The target is a DUF192 domain-containing protein from Bacteria candidate phyla.

Target sequence: MMIILSLLSAAGCRHKTGENDRPSETNQVQSERPGRIKLTVGQSVLWVEVVDNPRSREQGLMFRKTMPGDEGMLFIFEYPQMQSFWMRNTYLPLDIAFISEQGVIINILTMKPLDEGPRYRSLAPALYVIEANAGWFGQNGIKAGDQVRF

Starting binder sequence: MDEDEEINLEDDDDDETQEFFRQKFEKYERQAEELRKKGLPLTPDDDLQLFIKAFTAFQEKMEEKKIKSITAKEAEKIMDELYSEELKKYLKQ

All structures and outcomes described here are predictions from a structural model, and none has been checked by experiment.

Q: What does F25L, in the binder's first helix, do to the starting design?

A: The mutant is predicted to bind far more weakly. F25 rests against target A124 and P125, while leucine reaches only A124. Elsewhere, new salt bridges form, but the binder loses contacts with target Q102, I106 and R121. Aromatic rings stack well on proline, so losing the ring probably loosens the fit. The starting design remains the baseline.

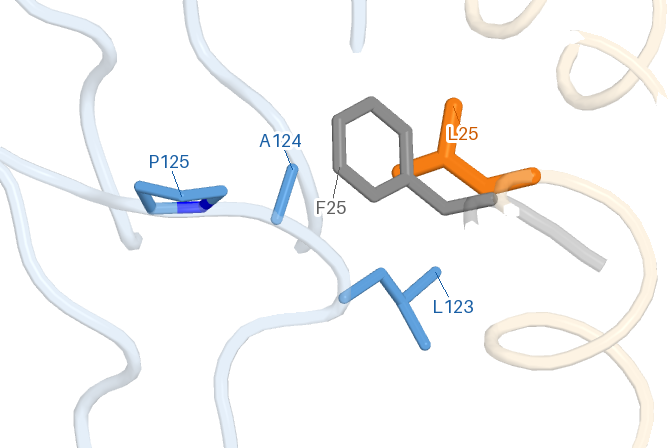
F25L beside target L123, A124 and P125, with the old side chain in gray, the new one in orange and target residues in blue. These views use one predicted model apiece and draw its polar contacts as dashes; the text goes by what most predictions agree on, which may be fewer bonds.

Q: What about D13A, in the loop before that helix?

A: It comes out ahead in the prediction and becomes the baseline. D13 forms a salt bridge with target K112, but also sits near the like charge of target D115. Alanine gives up both interactions and still lies against target Y120. Relief from that repulsion, or simply a smaller side chain, may be worth more than the salt bridge.

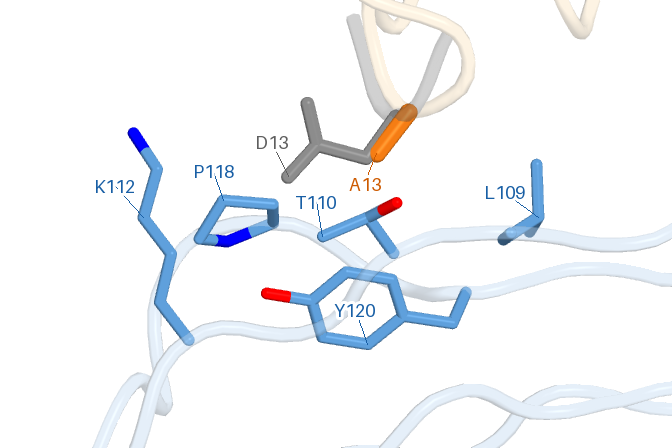
D13A with target L109, T110, K112, P118 and Y120.

Q: How does the binder respond to F25Y?

A: The prediction is essentially unchanged, so the baseline keeps F25. Tyrosine covers target A124 and P125 just as phenylalanine does. Set beside the leucine result, this suggests that the ring is what matters and that there is room for a hydroxyl.

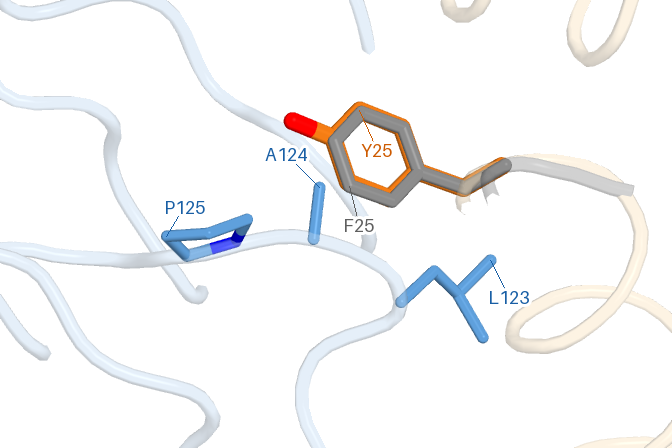
F25Y with target L123, A124 and P125.

Q: What happens when E19D, F21W and F25E in the first helix are combined with F55L in the second?

A: The mutant is far less likely to bind, by the model, and is dropped. It cannot be placed reliably on the target, so its contacts are unknown. In the baseline, E19 pairs with target R121, F21 touches L123, F25 covers A124 and P125, and F55 meets N107, L123 and A144. Altering three phenylalanines at once plausibly disrupts this largely nonpolar patch, but no single mutation can be blamed.

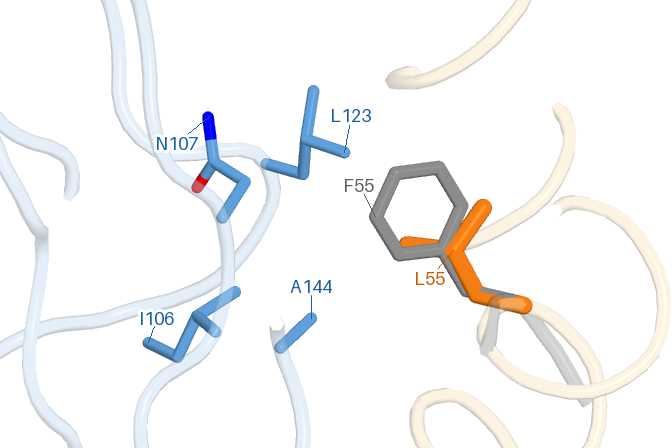
F55L, laid onto the earlier design's pose, with target I106, N107, L123 and A144.

Q: What is the effect of D45E, in the second helix?

A: The mutant is level with the baseline by the score and is not kept. D45 makes a hydrogen bond to target Q102, whereas the longer glutamate only leans on that residue. The bond appears to contribute little.

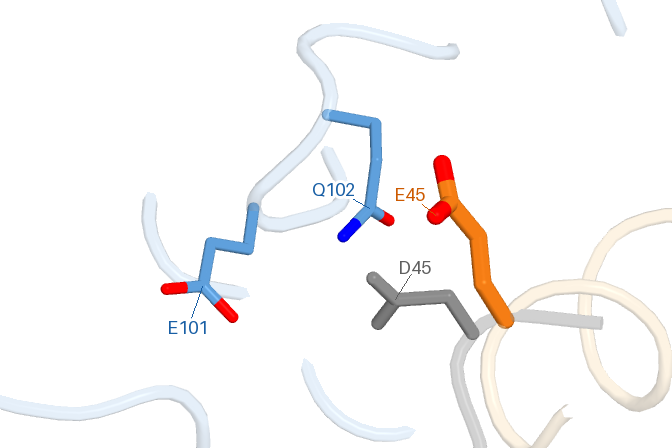
D45E with target E101 and Q102.

Q: How does T56M, farther along the same helix, fare?

A: It is predicted to bind about as tightly as the baseline, which stands. T56 hydrogen-bonds to the backbone of target A144. Methionine cannot make that bond and lies across target K143 and A144 instead. Meanwhile, binder I52 loses touch with target I106, and binder F55 with A144, so the gains and losses may cancel.

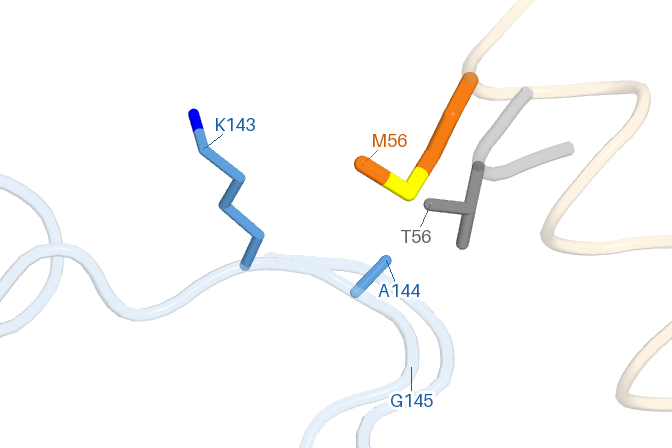
T56M with target K143, A144 and G145.

Q: What does F51W do in the second helix?

A: It makes no real difference to the prediction, and F51 stays. Both rings sit against target L123, which binder Q18 also touches in the mutant. The site seems to accommodate a larger aromatic side chain without rewarding it.

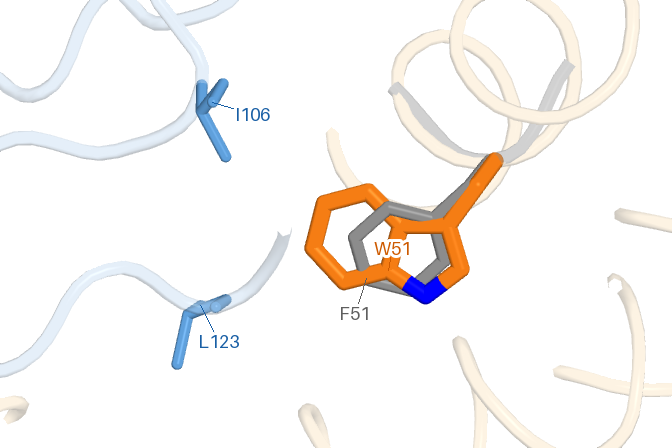
F51W with target I106 and L123.

Q: And F21L, back in the first helix?

A: This mutant falls far behind in the prediction and is discarded. Leucine still touches target L123, as F21 does, so that contact alone does not explain the drop. Binder E19 and R22 lose their contacts with target R121, while D15 picks up a salt bridge to it, and L48 and I52 gain contacts with target I106 and G145. The phenylalanine may help hold the helices in position, a job leucine could be too small to do.

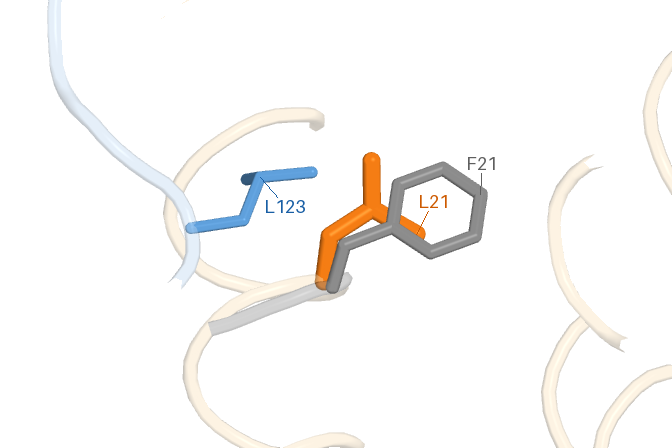
F21L with target L123.

Q: What comes of pairing A13H with D45Y?

A: The pair is inferior by the score, and neither mutation is kept. Histidine touches target Y120, as alanine does. Tyrosine rests on target Q102 without the hydrogen bond D45 makes, and the salt bridge between binder E19 and target R121 disappears. Since D45E loses the same hydrogen bond harmlessly, added bulk at either position is a likelier cause, though the two cannot be separated here.

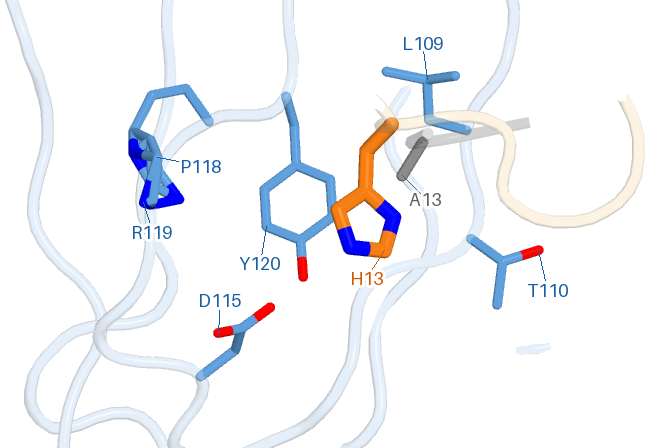
A13H with target L109, T110, D115, P118, R119 and Y120.

Q: How does the loop mutation D12E fare together with F25Y?

A: The mutant is predicted to bind more tightly, and both mutations enter the baseline. D12 sits against target L109 and hydrogen-bonds to the backbone of T110, while glutamate only grazes target I108 and L109. Y25 keeps the ring's contacts with target A124 and P125. F25Y alone is neutral on the same background, which points to D12E or to the combination. The contacts do not explain the gain, since the loop touches the target less than before.

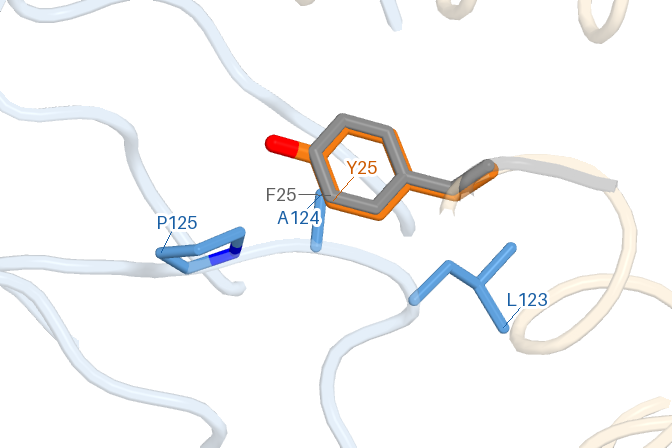
F25Y with target L123, A124 and P125.

Q: What does F55Y change in the second helix?

A: The mutant is about as likely to bind as the baseline, by the model, so F55 remains. Tyrosine preserves the contacts with target L123 and A144 and adds one with N107. A hydroxyl seems acceptable beside that polar residue, but brings no clear benefit.

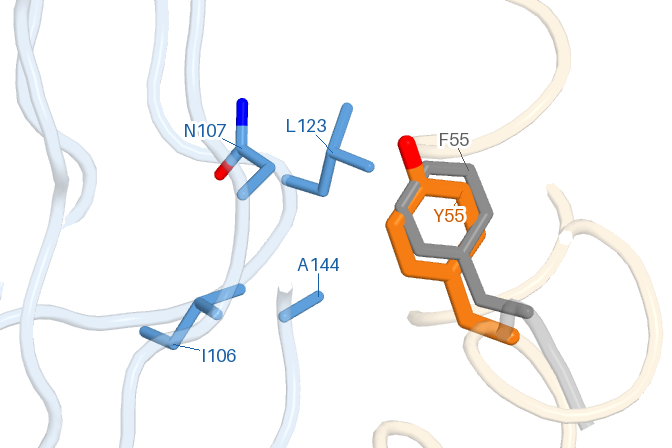
F55Y with target I106, N107, L123 and A144.

Q: What does D45E do on the current baseline?

A: Once again the prediction hardly moves, and the mutation is set aside. Glutamate stays against target Q102 but gives up aspartate's hydrogen bond, which now looks dispensable on two backgrounds.

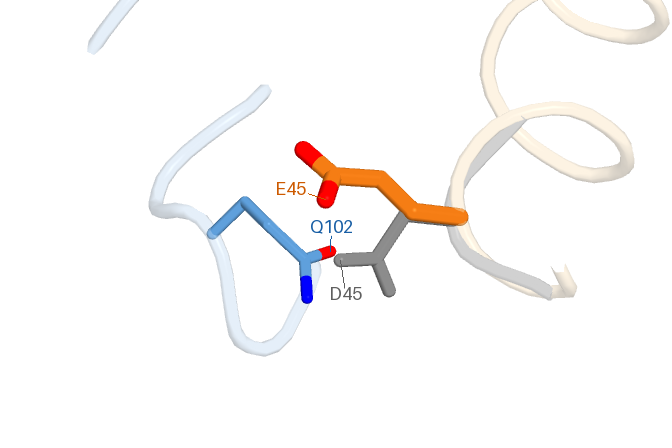
D45E with target Q102.

Q: How about E12L, which puts a nonpolar side chain in the loop?

A: It ties with the baseline by the score, and E12 stays. Like glutamate, leucine only brushes target I108 and L109. Elsewhere, binder D45 loses its hydrogen bond to target Q102. The charge of E12 seems unimportant, so the earlier gain may owe more to removing aspartate than to adding glutamate.

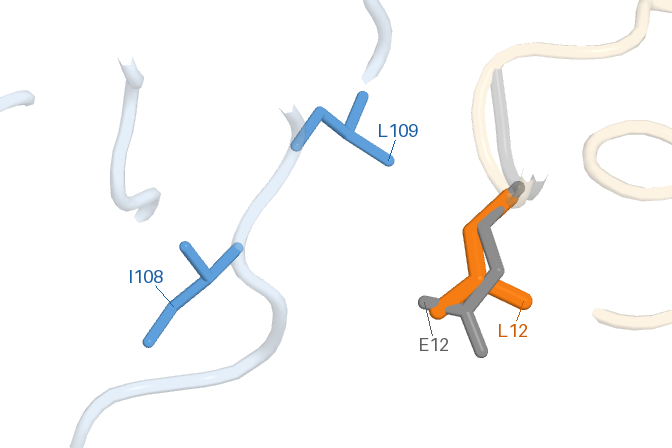
E12L with target I108 and L109.

Q: What happens when D45K reverses the charge at position 45?

A: Predicted binding is much the same, and the baseline is unchanged. Lysine lies against target Q102 without aspartate's hydrogen bond, and a salt bridge appears between binder E63 and target K143. Glutamine is uncharged, which may be why its neighbor can carry either sign.

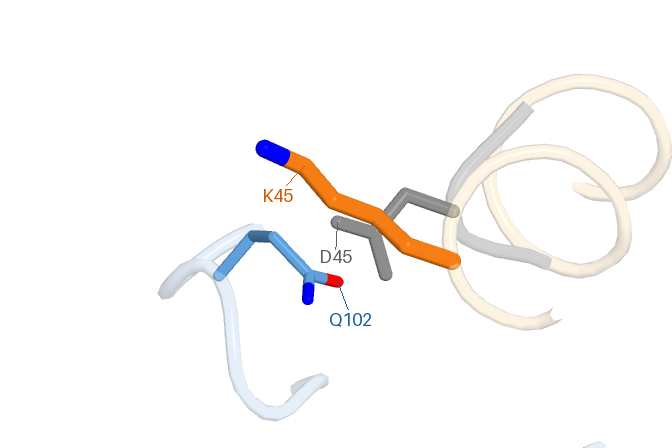
D45K with target Q102.

Q: What do E19L and I52M, one in each interface helix, do together?

A: They come out even in the prediction and are not carried forward. E19 has a salt bridge with target R121, while leucine finds no lasting partner. I52 touches target V104 and I106, and methionine trades V104 for A144. Binder Q18, R22 and D45 each lose a contact, and D45 nears the like charge of target E101, but binder T56 and E63 gain contacts with target A144 and K143. Either both mutations are tolerated or their effects offset each other.

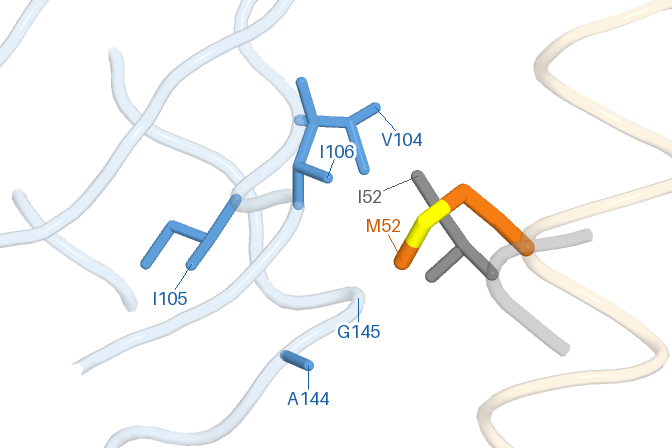
I52M with target V104, I105, I106, A144 and G145.

Q: What is the result of A13L in the loop?

A: The mutant is predicted to bind more weakly, so alanine stays. Leucine adds target L109 and P118 to the existing Y120 contact, and binder E12 and L48 also gain contacts. However, binder E19, D45 and I52 lose interactions with target R121, Q102 and I106, respectively. A larger side chain here may nudge the rest of the binder out of place, which would also fit the aspartate and histidine results.

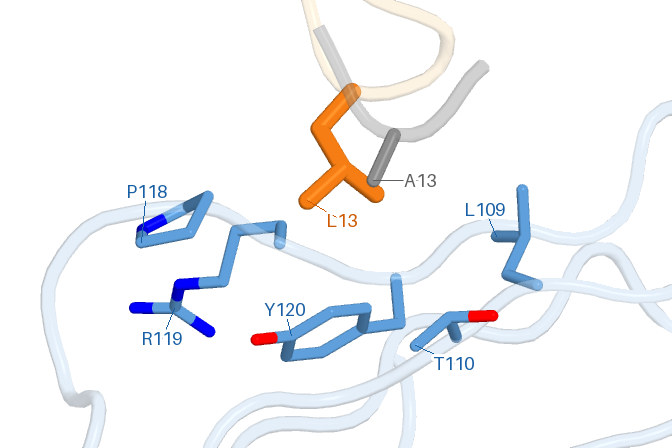
A13L with target L109, T110, P118, R119 and Y120.

Q: How do E19D and R22I in the first helix fare with D45E and T56V in the second?

A: The mutant is superior by the score, and all four mutations join the baseline. D19 retains the salt bridge with target R121, and binder D15 gains one. R22 hydrogen-bonds to the backbone of target Q83 and S122, but holds its positive charge close to R121. Isoleucine loses those bonds and the repulsion while still nestling against target M82, R121 and L123. E45 touches target Q102 without a hydrogen bond, and V56 sits firmly on target A144, which T56 only skims in the previous baseline.

Easing the repulsion at R121 and adding nonpolar contact at A144 are both plausible reasons for the gain. Only D45E has been tested alone, with no effect, so the credit cannot be assigned.

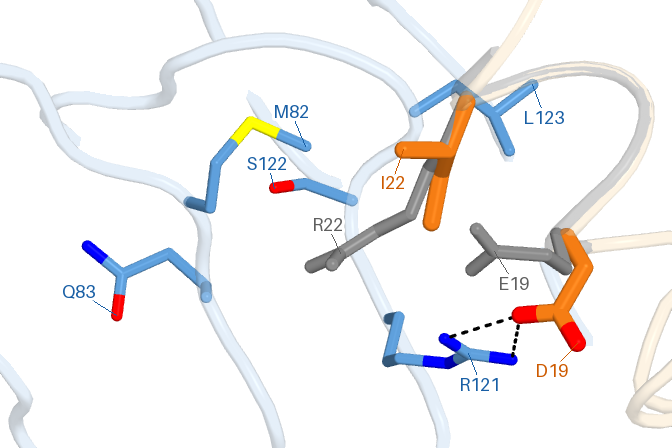
R22I and E19D with target M82, Q83, R121, S122 and L123.

That mutant is the best design overall. It carries D12E, D13A, E19D, R22I, F25Y, D45E and T56V, has a confidently modelled interface, and is predicted to bind far more tightly than the starting design.

Final binder sequence: MDEDEEINLEDEADDETQDFFIQKYEKYERQAEELRKKGLPLTPEDDLQLFIKAFVAFQEKMEEKKIKSITAKEAEKIMDELYSEELKKYLKQ

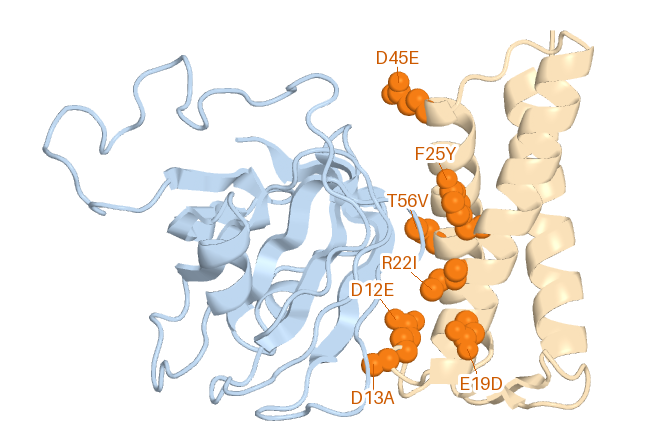
The final complex, with the target in pale blue, the binder in pale orange and side chains that differ from the start as orange spheres.

Against this target, the predictions favor aromatic rings around L123, A124 and P125. Binder position 21 does well with phenylalanine and position 25 with phenylalanine or tyrosine, while leucine at either is very costly. Binder positions 51 and 55 also meet target L123, and accept tryptophan and tyrosine, respectively, as readily as phenylalanine. Binder L48, I52 and V56 extend the nonpolar face over target S100, V104, I106 and A144.

Around target R121, the favored design places acids at binder positions 15 and 19 and isoleucine at 22, with Q18 hydrogen-bonding to the backbone of target R119 and R121. A positive charge at 22 is probably best avoided, although that change is never tested alone.

In the binder's loop, the predictions favor a small, uncharged alanine at position 13, against target Y120, over aspartate or bulkier residues. There is more freedom at position 12, where glutamate and leucine do equally well, and at 45, which takes aspartate, glutamate or lysine. Extra contacts alone are a poor guide: the model favors keeping the aromatic patch intact, the loop uncrowded and like charges apart.